# Minibinder variants against a bacterial DUF433 protein

## The target and its site

The target was a DUF433 domain-containing protein from bacteria, and the sequence used may represent only one domain of it. Its binding site was mostly helical, a patch of hydrophobic side chains bordered by several lysines and a few glutamates.

Target sequence: MKTKKNSSVISVDPEVLGGTPVFRGTRVPVERLFEYLEGSYSLKEFLDDFPSVKKEQAIKALKNAGKLLVA

Starting minibinder, 93 residues: SVEAIAAGIEFMSNFTIGEYMSDKEKEEFKKYAVNNKKFLKKEKKSSIKELDSAIKNASGKDKMRYRLMLLNLKVVYEQVFDIVDKEIRAANQ

All structures and outcomes here were computed by structure prediction, and none was measured in an assay.

The starting binder met the site mainly through two helices. On helix 3, its Leu68, Leu71 and Val75 covered a target surface that included Phe34, Leu37, Leu43, Leu62 and Leu69. Helix 1 and the loop after it faced target Ile59, Lys60, Lys63 and Lys67. A script chose the changes, and each mutant was made from and compared with the baseline, meaning the best design up to that point.

## Helix 1, its loop and the polar side chains of helix 3

The binder bearing I17K, in helix 1, was predicted to underperform the baseline by a wide margin. Binder Ile17 had rested against target Ile59 and Lys60, whereas the lysine mutant could not be placed with confidence. A likely explanation is that the change removed a hydrophobic contact and brought a positive charge close to the target's own lysines. The starting design remained the baseline.

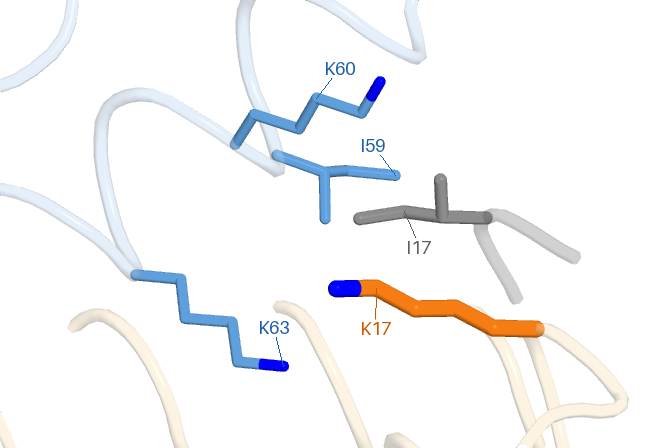
I17K is shown with target Ile59, Lys60 and Lys63, with the old side chain in gray, the new one in orange and the target's residues in blue. In every panel, a dashed line is a polar contact in that particular model; the text goes by what most predictions agree on, which may be fewer bonds.

Predicted affinity for the target was reduced after R67Y, in helix 3. Binder Arg67 had formed a salt bridge with target Glu38. Tyrosine still lay against that glutamate but had no charge to pair with it, and binder Leu71 lost its own contact with Glu38. This suggested that packing alone was a poor substitute for the charge pair, and Arg67 was kept.

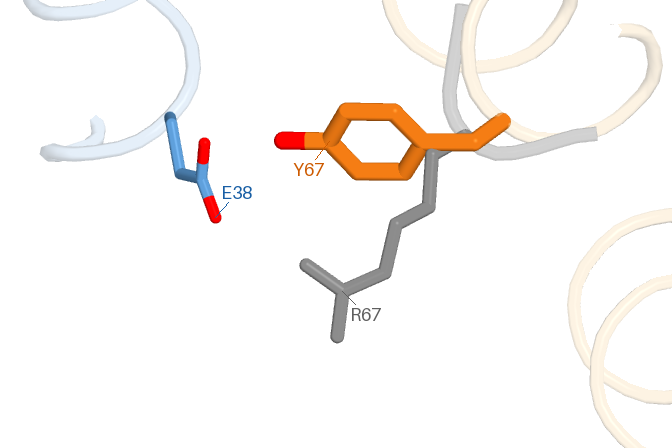
R67Y is shown beside target Glu38.

The binder bearing Q79Y, farther along helix 3, was expected to engage the target less tightly than the baseline did. Binder Gln79 had lain against target Leu43 and Lys55 and made a hydrogen bond to the lysine. No reliable arrangement emerged for the tyrosine mutant, so the idea that its large, rigid ring fitted poorly here was only an inference. The change was dropped.

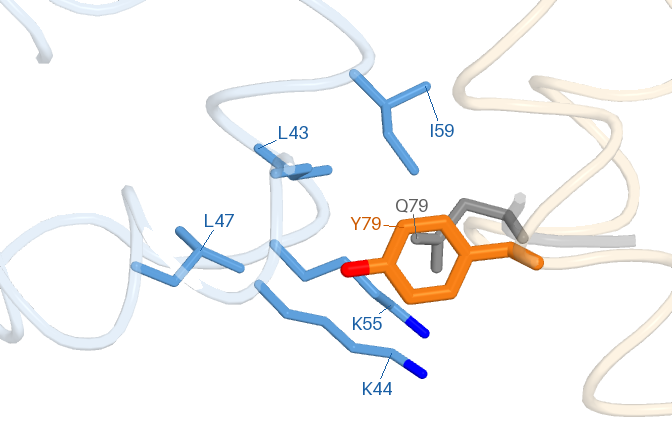
Q79Y is shown among target Leu43, Lys44, Leu47, Lys55 and Ile59.

Q79T, at the same position, had a neutral influence on predicted binding. The shorter threonine only grazed target Leu43, Lys55 and Ile59, and the hydrogen bond to Lys55 was gone. Since giving up that bond cost little, the trouble with tyrosine probably lay more in its bulk than in the loss of glutamine's contacts. The baseline kept Gln79.

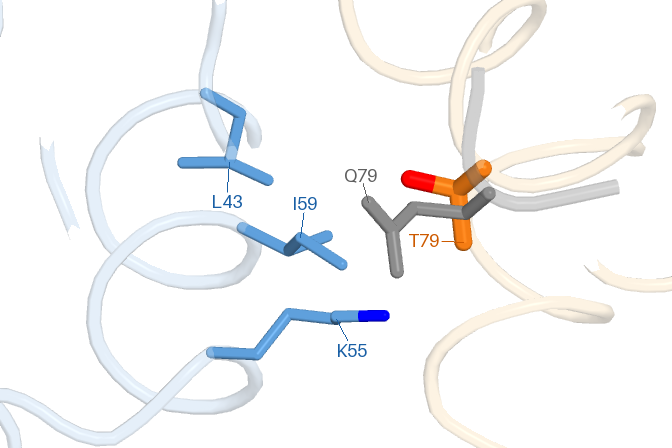
Q79T is shown with target Leu43, Lys55 and Ile59.

The mutant carrying S13F, in helix 1, performed about like the baseline in the predictions. Binder Ser13 had made only glancing contact with target Ile59 and Lys63. Phenylalanine settled against both, and binder Leu68 gained a contact with target Gly66. The contacts did not explain why this extra packing brought no benefit, and the change was not carried forward.

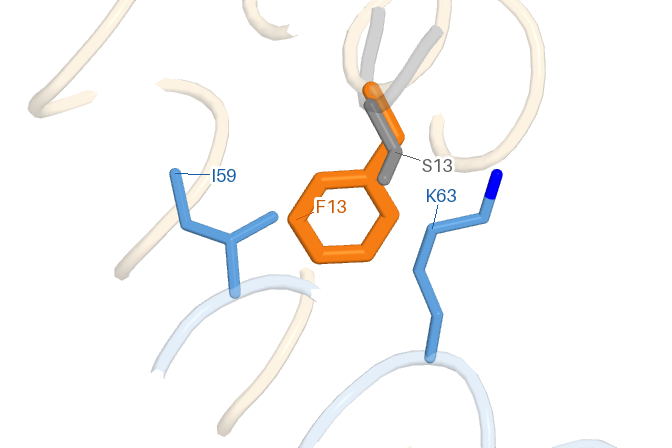
S13F is shown next to target Ile59 and Lys63.

Computed affinity was greatly reduced after E78S, in helix 3. Binder Glu78 had made hydrogen bonds to the backbone of target Leu43 and Lys44 while leaning on Leu43. The serine mutant had no dependable modelled position. A glutamate carboxylate is well suited to accepting hydrogen bonds from exposed backbone NH groups, and serine was probably too short to do the same job. Glu78 stayed.

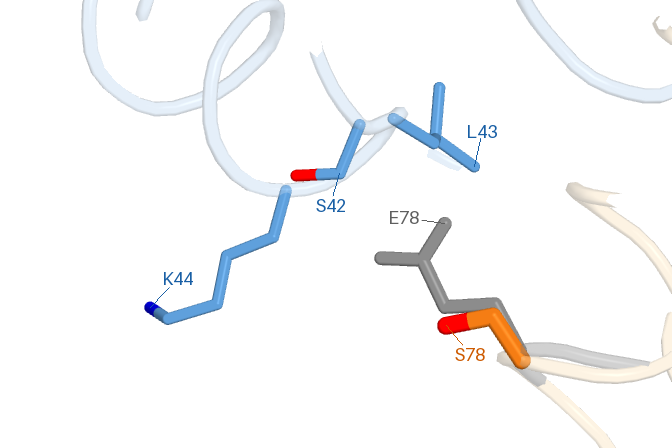
E78S is shown with target Ser42, Leu43 and Lys44, with the mutant laid onto the earlier design's pose.

The binder bearing Y20I, in the loop after helix 1, was modelled as engaging the target about as tightly as the baseline did. Binder Tyr20 had only brushed target Lys63, and isoleucine made no consistent contact with the target. The position appeared too peripheral for the loss of the ring to matter, and the baseline was left as it was.

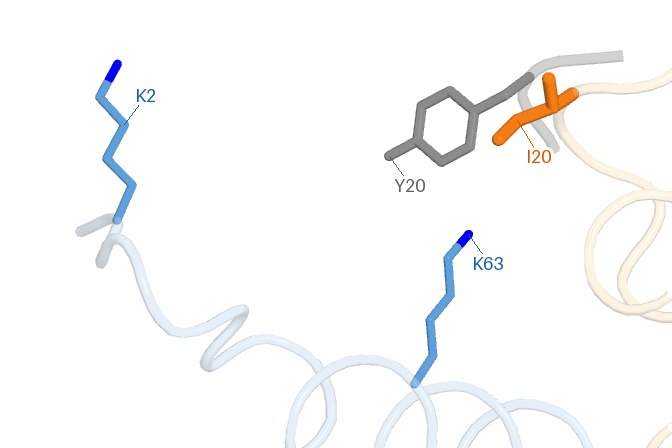
Y20I is shown with target Lys2 and Lys63.

## Helix 1 along target Ile59 and Lys63

S13Q, in helix 1, favored predicted binding to the target. Where binder Ser13 had scarcely reached target Ile59 and Lys63, the longer glutamine lay against Lys63. Elsewhere, binder Asn72 gained a hydrogen bond to the backbone of that lysine, binder Glu10 lost its salt bridge to it, and binder Gln79 lost its packing against target Leu43.

A flexible polar side chain may suit a lysine neighbor, whose hydrocarbon stem ends in a charge. Contact with Lys63 was unlikely to be the whole reason, however, because phenylalanine had also provided it without a gain. The S13Q mutant became the baseline.

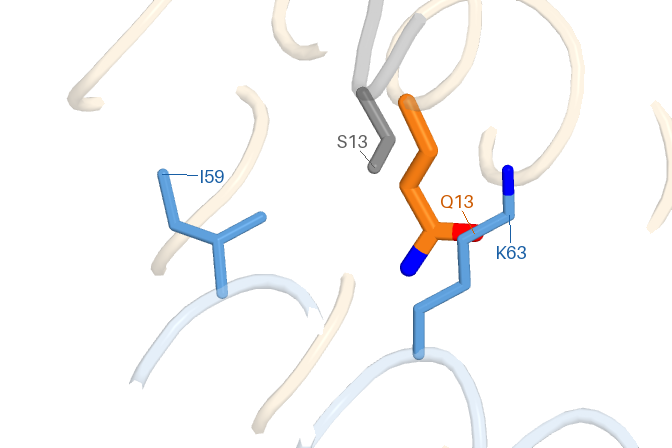
S13Q is shown next to target Ile59 and Lys63.

With I17L added, the binder was predicted to outperform this new baseline. Binder Ile17 had by then been packing against target Ile59 alone, while leucine reached both Ile59 and Lys60. Binder Arg65 lost a contact with target Leu69, and the hydrogen bond from binder Asn72 to the backbone of target Lys63 disappeared again.

Leucine has the same size as isoleucine and, unlike the lysine tried earlier, keeps the position hydrophobic. It branches one carbon farther from the backbone, so the gain plausibly came from a better match in shape. The baseline now carried S13Q+I17L.

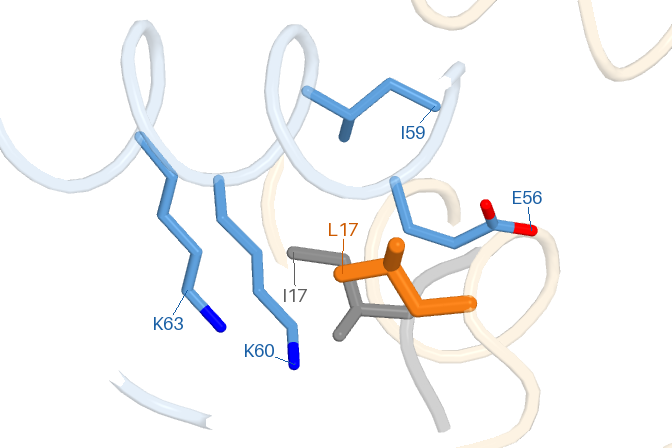
I17L is shown among target Glu56, Ile59, Lys60 and Lys63.

Modelled affinity improved after T16L, at the neighboring position of helix 1. Binder Thr16 had made no lasting contact with the target, whereas leucine extended to target Ile59. Binder Asn14 also regained a hydrogen bond to target Lys63 that had been present in the starting design, while binder Gln79 lost a contact with Ile59. The longer nonpolar side chain probably helped to bury Ile59, and leucine's greater preference for helices may have contributed too. The change was kept, making S13Q+T16L+I17L the baseline.

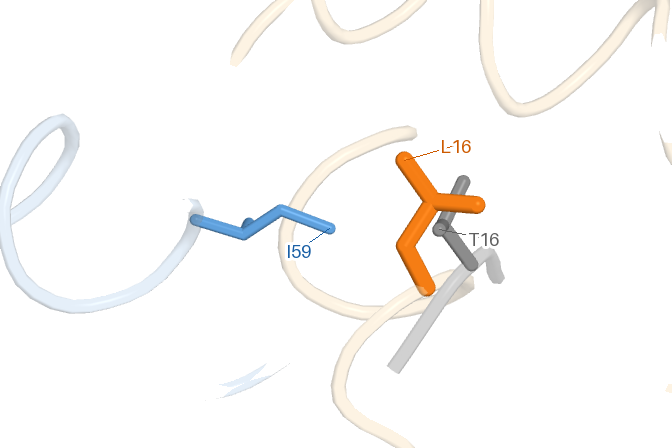
T16L is shown beside target Ile59.

## Helix 3 at the target's C-terminal end

The binder bearing R65K, in helix 3, was expected to hold the target about as tightly as the baseline did. Binder Arg65 had rested on target Val70, while lysine made only light contact with target Leu69. The arginine had formed no salt bridge with the target, which may be why another long, positively charged side chain served about equally well. Arg65 was retained.

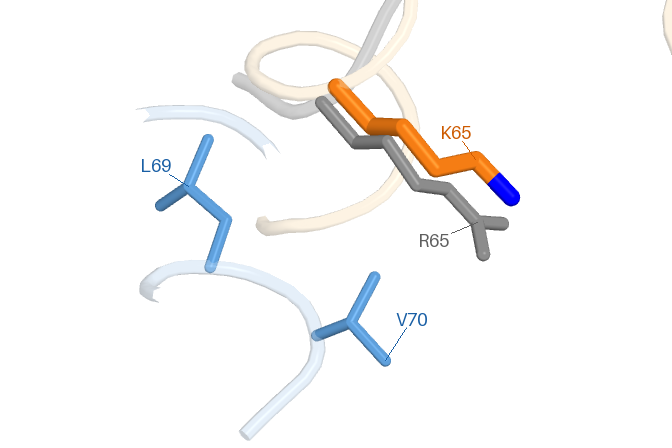
R65K is shown with target Leu69 and Val70.

M64S, one residue earlier in the helix, had an essentially neutral influence on computed binding. Binder Met64 had sat against target Leu69, which the small serine hardly reached. That contact seemed dispensable, perhaps because binder Leu68 also covered the same target leucine. The change was not taken up.

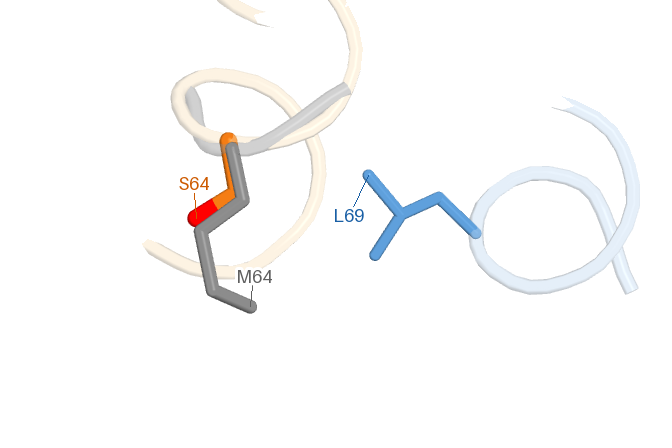
M64S is shown beside target Leu69.

## Helix 1 facing target Lys60 and Lys63

The mutant carrying L17Y, in helix 1, fell far below the baseline in the predictions. Binder Leu17 had fitted against target Glu56, Ile59 and Lys60, and tyrosine kept only Ile59. Its neighbors in the binder lost contacts as well: Asn14 its hydrogen bond to target Lys63, Leu16 its packing against target Ile59, and Glu19 its salt bridge with target Lys60.

On helix 3, binder Leu71 gained contacts with target Phe34 and Leu62, and binder Lys74 gained a hydrogen bond to the backbone of target Leu37, but these did not compensate. The pattern suggested that the ring was too large for the spot and shifted how the binder sat, at the expense of helix 1. Leu17 stayed.

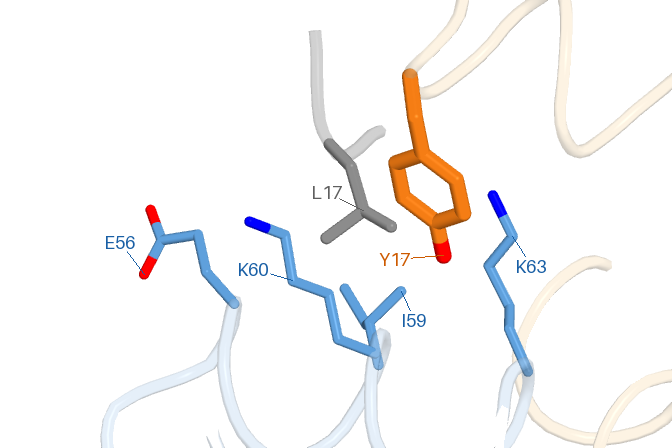
L17Y is shown among target Glu56, Ile59, Lys60 and Lys63.

Predicted affinity was about unchanged after N14D, also in helix 1. The hydrogen bond from binder Asn14 to target Lys63 became a salt bridge with aspartate. A charge pair on a protein surface often gains little over a neutral hydrogen bond, because both charges give up favorable interactions with water, and that may have applied here. The baseline kept Asn14.

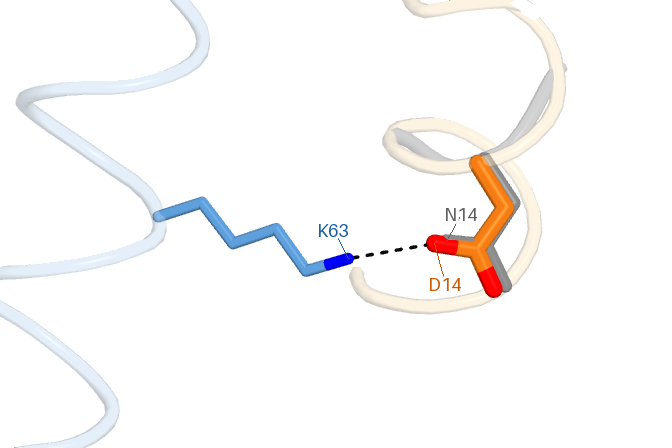
N14D is shown beside target Lys63.

The binder bearing N14Q was predicted to engage the target about as tightly as the baseline did. Glutamine carries the same amide as asparagine on a longer side chain, yet it lost the hydrogen bond to target Lys63 and found no stable partner on the target. A hydrogen bond, a salt bridge and no steady contact had thus all ranked alike, which implied that binder position 14 contributed little. The change was set aside.

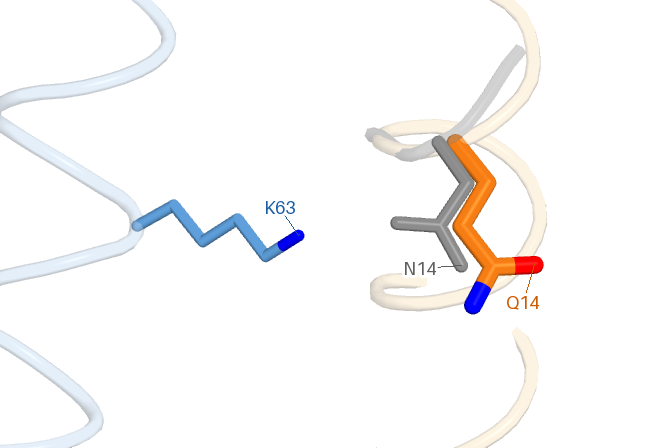
N14Q is shown beside target Lys63.

## Helix 3 and the target backbone

N72V, within the binding face of helix 3, disfavored predicted binding. Binder Asn72 had both lain against target Leu62 and made a hydrogen bond to its backbone. Valine preserved the packing but had no polar group for the bond, and binder Leu68 lost its contact with target Gly66. Despite its hydrophobic surroundings, the asparagine seemed to be useful for its amide, which may have helped to position the helix. Asn72 was kept.

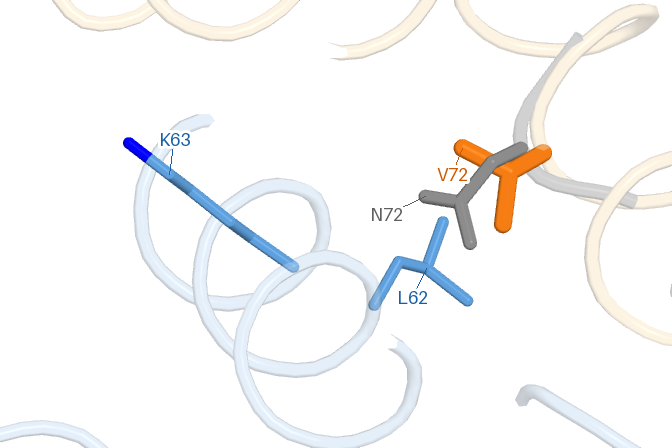
N72V is shown with target Leu62 and Lys63.

The binder bearing E78P, also in helix 3, was predicted to underperform the baseline. Binder Glu78 had nestled against target Ser42 and Leu43 and made hydrogen bonds to the backbone of Leu43 and Lys44, whereas proline kept no regular contact with the target. Proline can distort a helix, but serine had also fared badly here, so the loss of glutamate's hydrogen bonds was the likelier shared cause. The change was dropped.

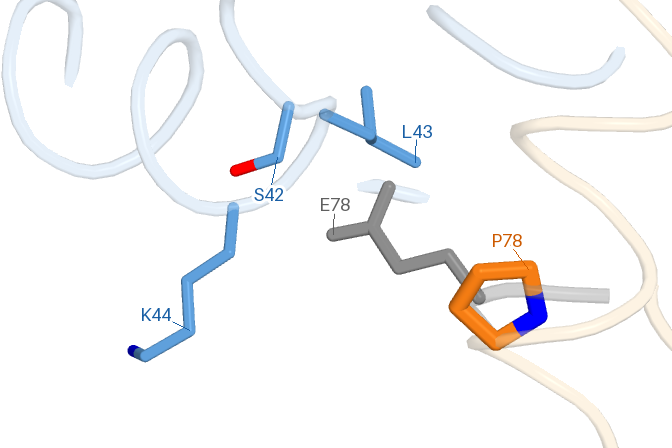
E78P is shown with target Ser42, Leu43 and Lys44.

## The whole interface

The best design in the series carried S13Q+T16L+I17L, all in helix 1. It ranked far above the starting design, and its interface was predicted with confidence.

Final sequence: SVEAIAAGIEFMQNFLLGEYMSDKEKEEFKKYAVNNKKFLKKEKKSSIKELDSAIKNASGKDKMRYRLMLLNLKVVYEQVFDIVDKEIRAANQ

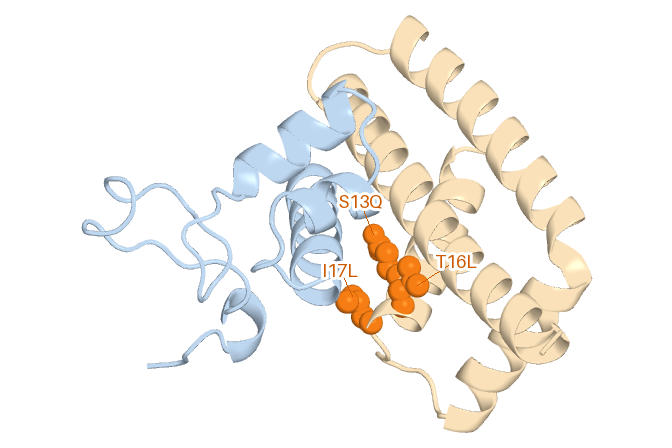
The whole final complex is shown with the target in pale blue, the binder in pale orange and the side chains changed by S13Q+T16L+I17L as orange spheres.

On helix 1, the predictions favored leucines at binder positions 16 and 17 against target Ile59, together with glutamine at position 13 against target Lys63. Position 17 appeared to need a medium-sized aliphatic side chain, since lysine and tyrosine both ranked far worse.

On helix 3, binder Leu68, Leu71 and Val75 covered the target's hydrophobic patch, although they were never varied and their importance was inferred from contacts alone. Around them, the predictions favored keeping polar side chains with specific partners: Arg67 to pair with target Glu38, Asn72 to bond to the backbone of target Leu62, and Glu78 to bond to the backbone of target Leu43 and Lys44.

Binder positions 14, 20, 64 and 65 tolerated the changes tried, and position 79 accepted threonine. Overall, the predictions favored a binder that covered target Ile59 with aliphatic side chains and avoided positive charge at position 17, bulky rings at positions 17 and 79, and any loss of the polar contacts made by Arg67, Asn72 and Glu78.